# Nanobody edits at the surface of a Methanosarcina protein adenylyltransferase

A loop glutamate, just after a proline, is the landmark of this site on a Methanosarcina protein adenylyltransferase. The starting nanobody hydrogen-bonds to it through CDR3, while CDR2 lies across the target's N-terminal segment and the end of a nearby helix. Nothing here is measured in an experiment: structures and binding effects alike are computational predictions.

Target sequence, possibly a single domain: MQTAEEREELFRKISSFLKKYGATRVSIFGSYVRGEEKPESDIDVLVEFADRKSLLTLVNIELELSDYLGIKVDLLTEKSISPYLIDGIKKEAKVISE

Starting nanobody: QVQLQESGGGLVQAGGSLRLSCTVSGRTSDNRLMGWFRQAAGKGREFVAAMNWRSSITYHTDSVKGRFTISKDSAKNTMYLQMNSLKPEDTAVYYCAHRYDGRLTSDEDEYDNWGQGTQVTVSS

Predicted starting complex, target first:
Amino acid sequence: MQTAEEREELFRKISSFLKKYGATRVSIFGSYVRGEEKPESDIDVLVEFADRKSLLTLVNIELELSDYLGIKVDLLTEKSISPYLIDGIKKEAKVISE
Amino acid sequence: QVQLQESGGGLVQAGGSLRLSCTVSGRTSDNRLMGWFRQAAGKGREFVAAMNWRSSITYHTDSVKGRFTISKDSAKNTMYLQMNSLKPEDTAVYYCAHRYDGRLTSDEDEYDNWGQGTQVTVSS
Repeated sequence: MQTAEEREELFRKISSFLKKYGATRVSIFGSYVRGEEKPESDIDVLVEFADRKSLLTLVNIELELSDYLGIKVDLLTEKSISPYLIDGIKKEAKVISE
Repeated sequence: QVQLQESGGGLVQAGGSLRLSCTVSGRTSDNRLMGWFRQAAGKGREFVAAMNWRSSITYHTDSVKGRFTISKDSAKNTMYLQMNSLKPEDTAVYYCAHRYDGRLTSDEDEYDNWGQGTQVTVSS
């Protein structure tokens, strides 16, 4: 679907955007890491912030990023992920900014 | 009302290159989606590539990946499709498409406006 160069540019835009909100670590997981994405696929993003964000703030960041990219973003923090799933997600995840 | 004008089609030998242009006129959003579709004789219209105008994030169908590049010139309100390493199977009428919503889609029914098309013919 995307070339490696196109994917790298997408990842740079995501990390740049989130760092403006105080992100200290940004990772991609799911179909975009596995090369299985389709045009309508969500992009799964695992983010860590320096400061605590309210749920409303996280939703607003997620919506603004989605609107900017033209791709639906599923923005997750470690606390928002089931304890049964987090280890698997972290093993799959590709860190794109820290 | 958005209007689209394609140009740049023509006859080219296999292995050759062409650049298509699509100029957009009328009122639209900076956060719009611009796309290229193509239709071979006797077949349905298929998705080729799309670009979110504001972010410049692009997608291509697998059959053109690495050979076709979508780009823009914002000052001219023009989108391009650079087609390299052309094959006879790329022969089709190429259409520019516009969607007010910038969300990426390959579904032709989601696009709001269409150009009239430009013929690309690739000879063996």

Numbering runs sequentially along each chain and follows no antibody scheme. Every edit is in the nanobody, and each variant is made from and compared with the running best.

## CDR3 at the glutamate loop, CDR1 and CDR2 at the helices

Ser106Gly, in CDR3, has a negative predicted effect. Ser106 rests against target Pro39 and hydrogen-bonds to target Glu40 through both backbone and side chain. The glycine variant cannot be placed reliably, perhaps because removing the side chain costs packing and loosens the loop.

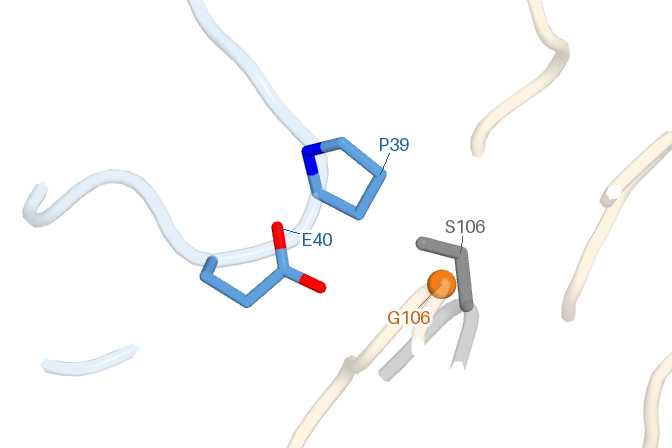
Ser106Gly beside target Pro39 and Glu40, with the old side chain in gray, the new one in orange and target residues in blue. The close-ups each come from a single predicted structure, whose polar contacts are dashed; the text goes by what most predictions agree on, which may be fewer bonds.

For Asn31Asp, Arg54Tyr and Thr58Ser together, the predicted effect is strongly negative. Asn31 in CDR1 hydrogen-bonds to target Asp67, Arg54 in CDR2 forms a salt bridge with it, and Thr58 bonds to target Gln2 and Glu6. No dependable pose emerges. Removing a positive charge and adding a negative one near that aspartate may be responsible, though no edit is isolated.

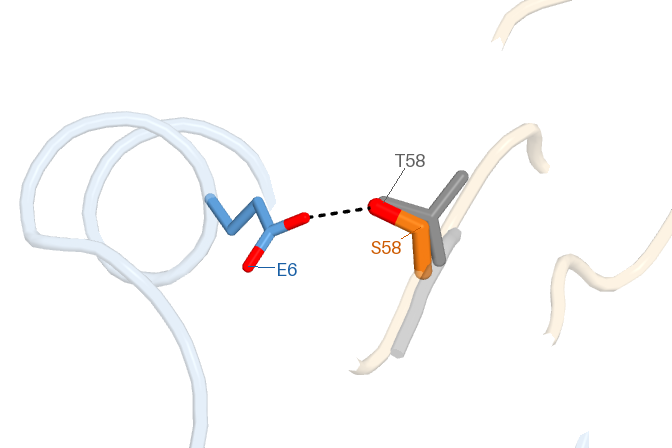
Thr58Ser with target Glu6.

Ser106Tyr gives a large negative predicted effect. The serine's fit against target Pro39 and Glu40 gives way to an uncertain binding mode, suggesting that this spot has too little room for an aromatic ring.

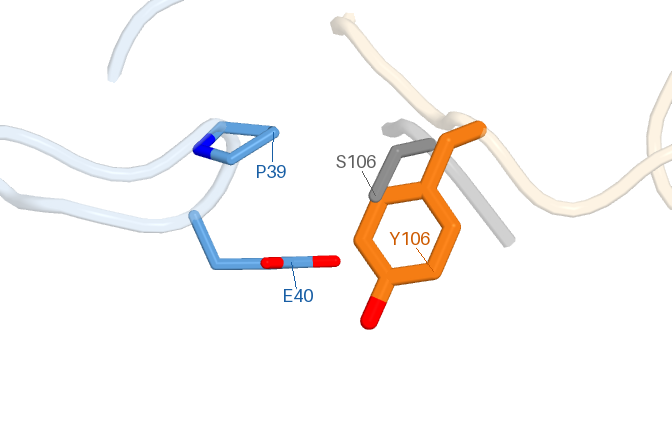
Ser106Tyr next to target Pro39 and Glu40.

With Leu104Met in CDR3, the predicted effect is positive, and the variant becomes the running best. Both residues lean on target Pro39 and share a backbone-to-backbone hydrogen bond with target Gly70. The unchanged contacts do not explain the gain, although flexible, unbranched methionine may settle more easily.

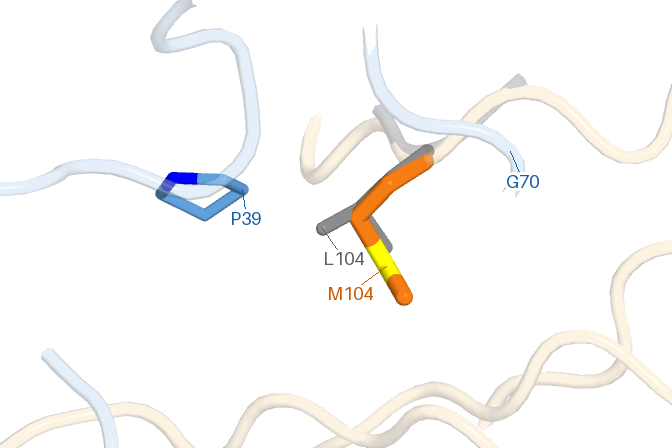
Leu104Met with target Pro39 and Gly70.

## CDR2 across the helices, and its neighbours

Pairing Ser55Leu with Ile57Thr has a negative predicted effect. Ser55 hydrogen-bonds to target Lys13 and the Leu69 backbone, while Ile57 lies against target Leu10 and Lys13. The variant binds in a different pose, with both new residues at target Leu63 and Leu55 also reaching target Ser66 and Lys72. Losing a hydroxyl at one position and hydrophobic bulk at the other may undermine the original arrangement.

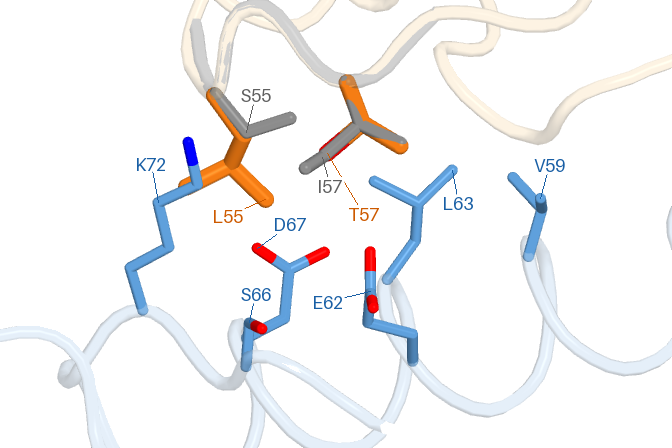
Ser55Leu and Ile57Thr near target Leu63, Ser66 and Lys72, with the old binder laid onto the new pose.

The predicted effect of Arg54Tyr with Thr105Pro is strongly negative. Arg54 pairs with target Asp67, and Thr105 in CDR3 hydrogen-bonds to target Glu40. The variant has no trustworthy pose. Tyrosine lacks the charge and proline lacks a hydrogen-bond donor, so either could contribute.

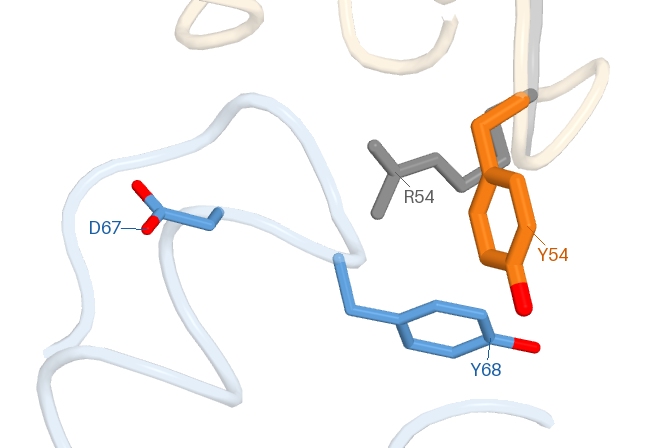
Arg54Tyr beside target Asp67 and Tyr68.

Ile57Tyr and Tyr59Met together yield a negative predicted effect. Tyr57 keeps target Leu10, loses Lys13, and gains target Gln2, Ile71 and a hydrogen bond to Tyr32. Met59 retains the old tyrosine's contacts with target Gln2, Lys38 and Pro39, adding Met1 and Glu37. These contacts do not account for the decline, but they show that touching more of the target need not help.

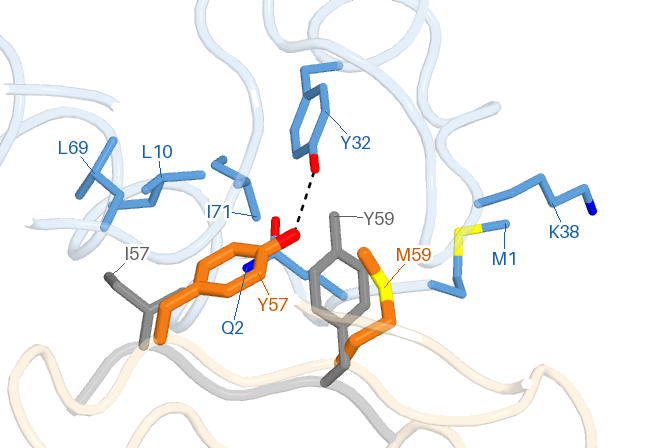
Tyr59Met and Ile57Tyr among target Met1, Gln2, Leu10, Tyr32, Lys38 and Ile71.

On its own, Ser55Ile has a strongly negative predicted effect. The serine nestles against target Tyr68 and bonds to the backbone of target Leu69, whereas the isoleucine variant finds no reliable placement. This helix end appears to suit a small hydrogen-bond donor better than a branched hydrocarbon.

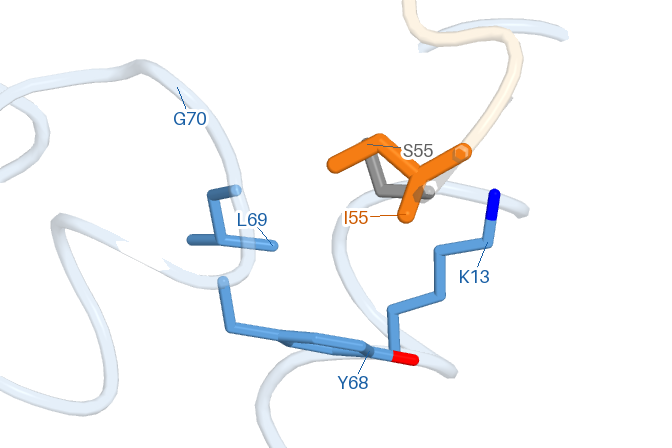
Ser55Ile near target Lys13, Tyr68, Leu69 and Gly70.

## Around target Pro39 and the helix end

For Ser106Ala, the predicted effect is positive, and the edit joins Met104 in the running best. Alanine keeps the packing against target Pro39 and the backbone hydrogen bond to target Glu40, giving up the hydroxyl's bond. Framework Lys65 also loses touch with target Met1. The hydroxyl seems dispensable here, while a methyl group may supply the packing and restraint that glycine lacks.

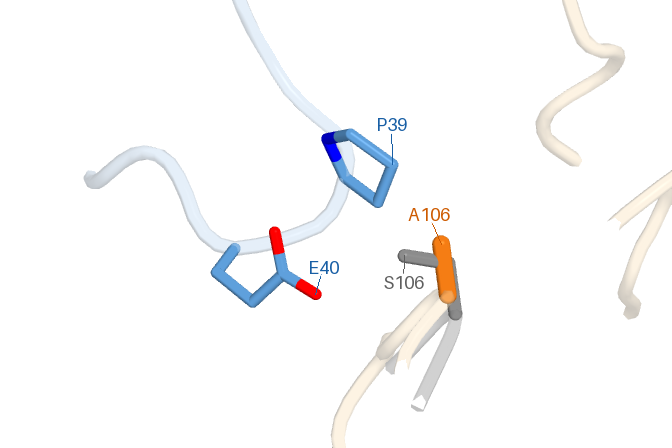
Ser106Ala with target Pro39 and Glu40.

Tyr59Phe, in CDR2, has a positive predicted effect and is carried forward. The tyrosine bonds to the backbone of target Glu37 and touches target Lys38 and Pro39. Phenylalanine lies against all of these as well as target Met1, Gln2, Tyr32 and Ile71, and framework His60 gains a backbone hydrogen bond with target Met1. Without its hydroxyl, the ring may seat better in this partly hydrophobic patch.

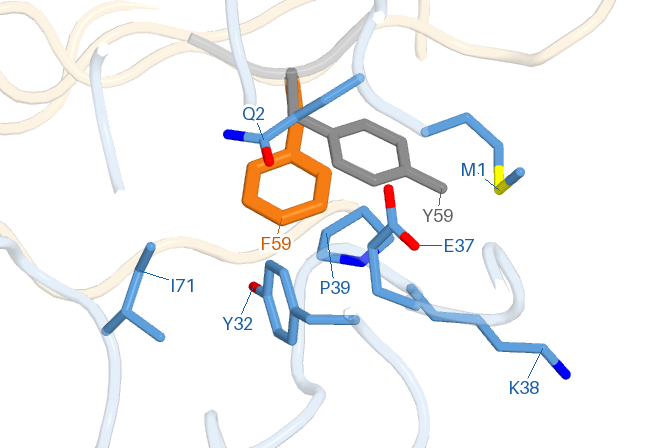
Tyr59Phe among target Met1, Gln2, Tyr32, Glu37, Lys38, Pro39 and Ile71.

Combining Asn52Ser, Ser55Leu and Asp107Ala produces a large negative predicted effect. Beforehand, Asn52 grazes target Tyr68 through Gly70, Ser55 bonds to the target Leu69 backbone, and Asp107 brushes target Glu40. Afterwards the pose differs: Ser52 just reaches target Leu63, Leu55 meets target Ser66, and Ala107 has no lasting partner. Both Leu55 variants change pose, which casts suspicion on that edit without isolating it.

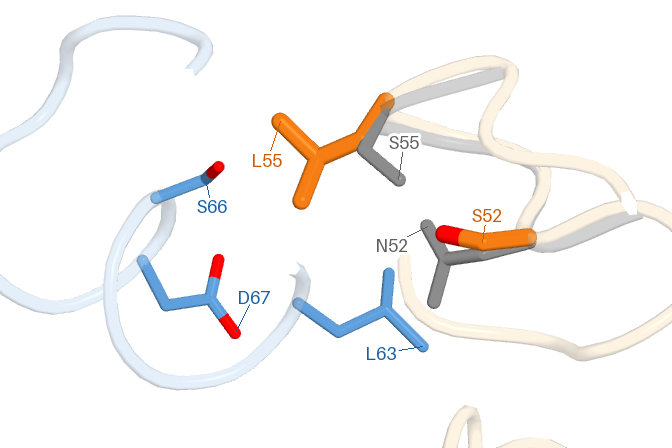
Ser55Leu and Asn52Ser near target Leu63, Ser66 and Asp67, with the old binder laid onto the new pose.

The predicted effect of Ala106Thr is negative, so alanine stays. Threonine still touches target Pro39 but bonds to target Glu40 through its side chain instead of its backbone. Nanobody Thr105 loses its bond to that glutamate, and Phe59 loses target Glu37 and Lys38. In this background, the branched side chain may displace its neighbours.

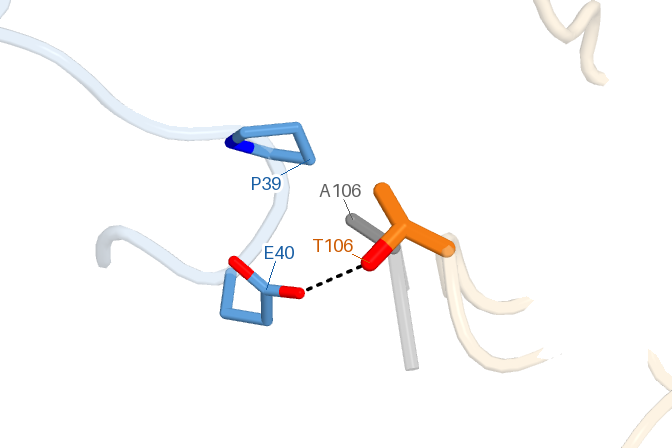
Ala106Thr beside target Pro39 and Glu40.

When Asn31Gly accompanies Ser55Asp, the predicted effect is strongly negative. The original residues hydrogen-bond to target Asp67 and the target Leu69 backbone, respectively, and the variant's position is uncertain. Glycine removes a donor, while aspartate probably sits poorly among backbone carbonyls near an acidic residue.

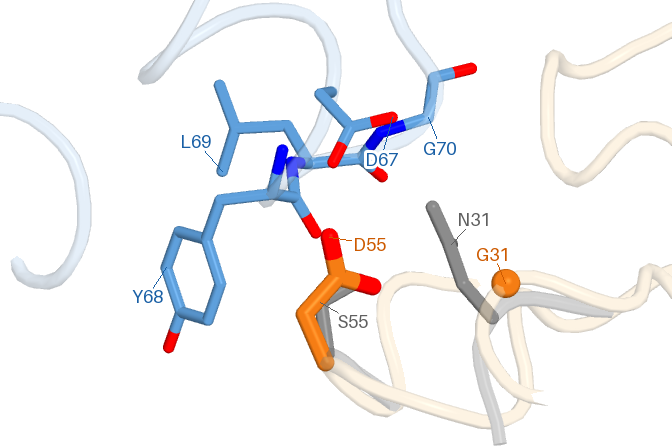
Ser55Asp and Asn31Gly near target Asp67 through Gly70, with the variant laid onto the earlier design's pose.

## The acidic N-terminal helix and the adjoining loops

Thr58Arg with Asp107Asn has a positive predicted effect, and both enter the running best. Arg58 preserves the backbone bond to target Gln2 and replaces threonine's hydrogen bond to target Glu6 with packing there and salt bridges to target Glu6 and Glu9. Residue 107 only skims target Glu40, before and after. Charge pairing is a plausible cause, but removing an acid near that glutamate could also help.

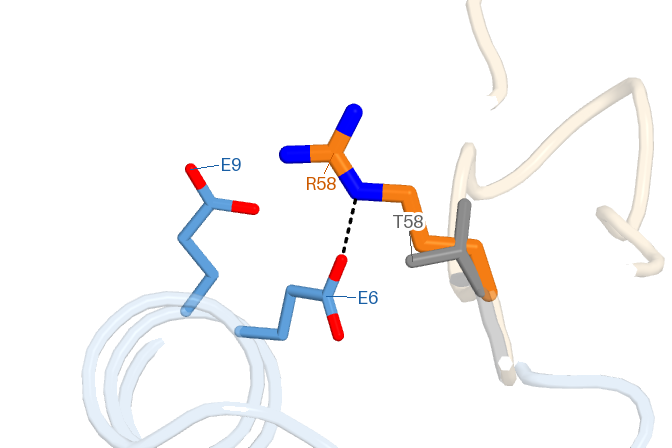
Thr58Arg with target Glu6 and Glu9.

For Leu33Ser, Asn52Trp and Ala106Thr, the joint predicted effect is positive, and all three are kept. Residue 33 in CDR1 has no persistent target contact in either form. Where asparagine makes only glancing contact, Trp52 covers target Leu69 and Gly70 and bonds to the backbones of target Asp67 and Tyr68. Thr106 now keeps the backbone bond to target Glu40, adds a side-chain bond, and rests against target Met1, Pro39 and Glu40.

Elsewhere, framework Phe47 reaches target Met1, and Arg54 and Ser55 gain contacts with target Tyr68, while Asn31 and Arg54 lose hydrogen bonds to target Asp67. Since Ala106Thr alone is unfavourable in the earlier background, it may either fit better here or be offset by its companions.

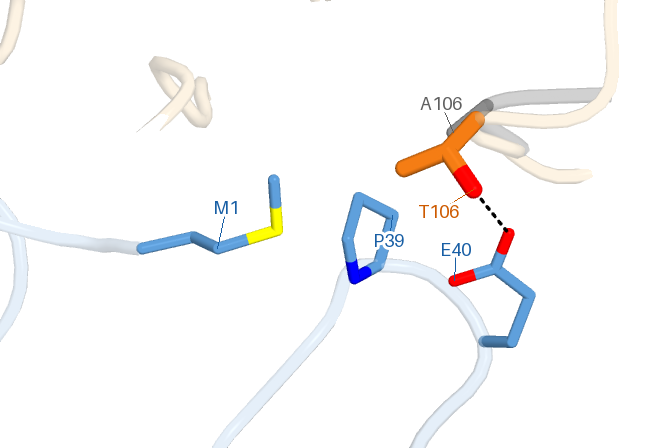
Ala106Thr with target Met1, Pro39 and Glu40.

Ile57Asp, Arg103Leu and Met104Tyr have a strongly negative predicted effect as a set. Ile57 sits among target Leu10, Lys13, Leu69 and Ile71, Arg103 runs along target Gly70 through Lys72, and Met104 touches target Gly70. No convincing pose remains. Placing a charge in the isoleucine's largely hydrophobic surroundings is likely costly, though the CDR3 edits may share the blame.

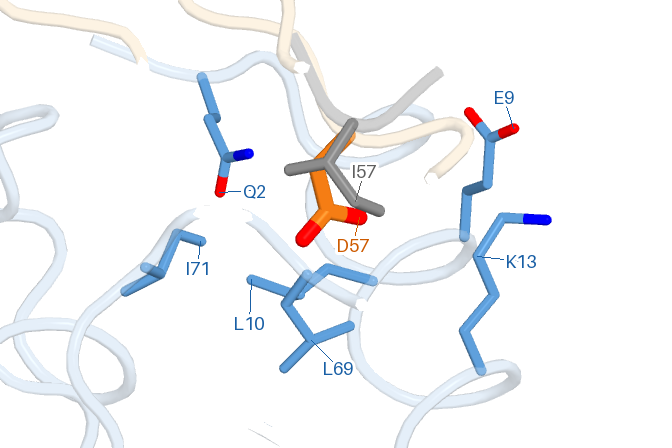
Ile57Asp near target Leu10, Lys13, Leu69 and Ile71, with the variant laid onto the earlier design's pose.

With Arg58Asn and Thr105His, the predicted effect is large and negative. Arg58 forms a salt bridge with target Glu9, and Thr105 hydrogen-bonds to target Glu40. The variant cannot be positioned with confidence. Asparagine is short and uncharged, and histidine may not reproduce threonine's geometry, so both acidic sites may lose a partner.

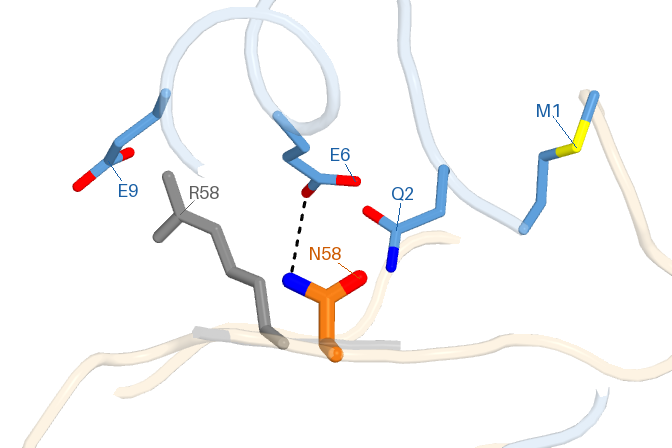
Arg58Asn near target Met1, Gln2, Glu6 and Glu9.

Phe59Tyr carries a strongly negative predicted effect. The tyrosine hydrogen-bonds to target Tyr32 but loses phenylalanine's packing against that residue and target Ile71. In CDR3, Met104 loses its packing with target Gly70, as does Thr106 with target Met1 and Glu40. Together with the opposite edit, this suggests that the hydroxyl hinders the ring's seating.

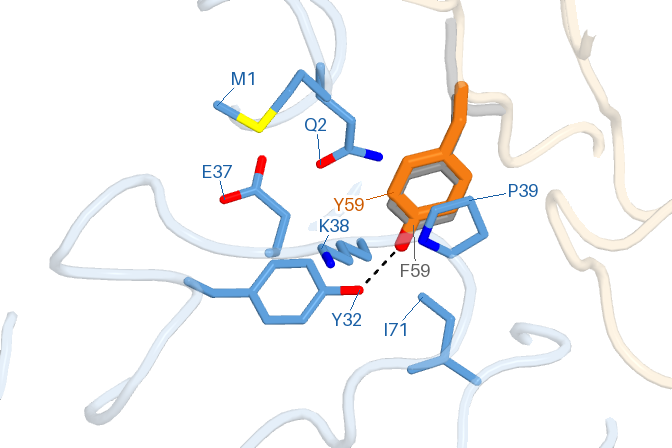
Phe59Tyr among target Met1, Gln2, Tyr32, Lys38, Pro39 and Ile71.

For Met104Ser, the predicted effect is strongly negative. Methionine lies against target Gly70, whereas serine only brushes target Pro39 and Glu40. Trp52 loses its bond to the target Asp67 backbone and Thr106 loses target Met1, although Lys65 gains a bond to the target Gln2 backbone. A long nonpolar side chain here may brace both CDR2 and CDR3.

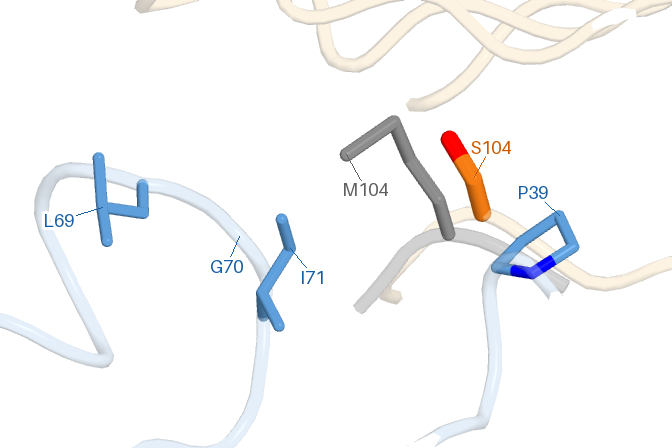
Met104Ser near target Pro39, Leu69, Gly70 and Ile71.

## The whole interface

The best design overall is the variant that adds Leu33Ser, Asn52Trp and Ala106Thr, and it is predicted to be far better than the start. Relative to the starting nanobody, it carries Leu33Ser, Asn52Trp, Thr58Arg, Tyr59Phe, Leu104Met, Ser106Thr and Asp107Asn, and its interface is modelled with confidence.

Final nanobody: QVQLQESGGGLVQAGGSLRLSCTVSGRTSDNRSMGWFRQAAGKGREFVAAMWWRSSIRFHTDSVKGRFTISKDSAKNTMYLQMNSLKPEDTAVYYCAHRYDGRMTTNEDEYDNWGQGTQVTVSS

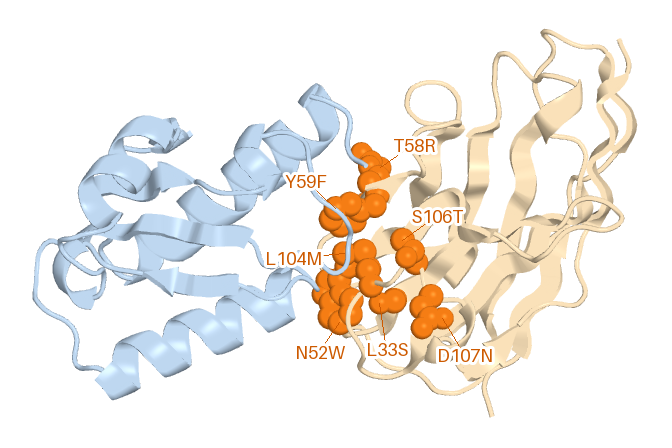
The final complex, with the target in pale blue, the binder in pale orange and side chains that differ from the start as orange spheres.

The predictions favor a hydrophobic centre: phenylalanine at binder position 59 against target Tyr32, Pro39 and Ile71, isoleucine at 57 against target Leu10 and Leu69, and methionine at 104 over target Gly70. At the target's helix end, they favor a small hydrogen-bonding serine at 55, with tryptophan at 52 alongside. The target's glutamates are matched by arginine at 58, facing Glu6 and Glu9, and threonine at 105, facing Glu40. Position 106 suits a compact side chain that preserves the backbone bond to target Glu40, either alanine or, in the final background, threonine. Support for the choices at 52, 57, 58 and 105 comes only from combined edits.

The predictions disfavor tyrosine in place of phenylalanine at 59, bulky hydrophobic residues at 55, serine at 104, and glycine or tyrosine at 106. With less certainty, they also argue against acids at 31, 55 or 57 and against giving up the arginines at 54 and 58.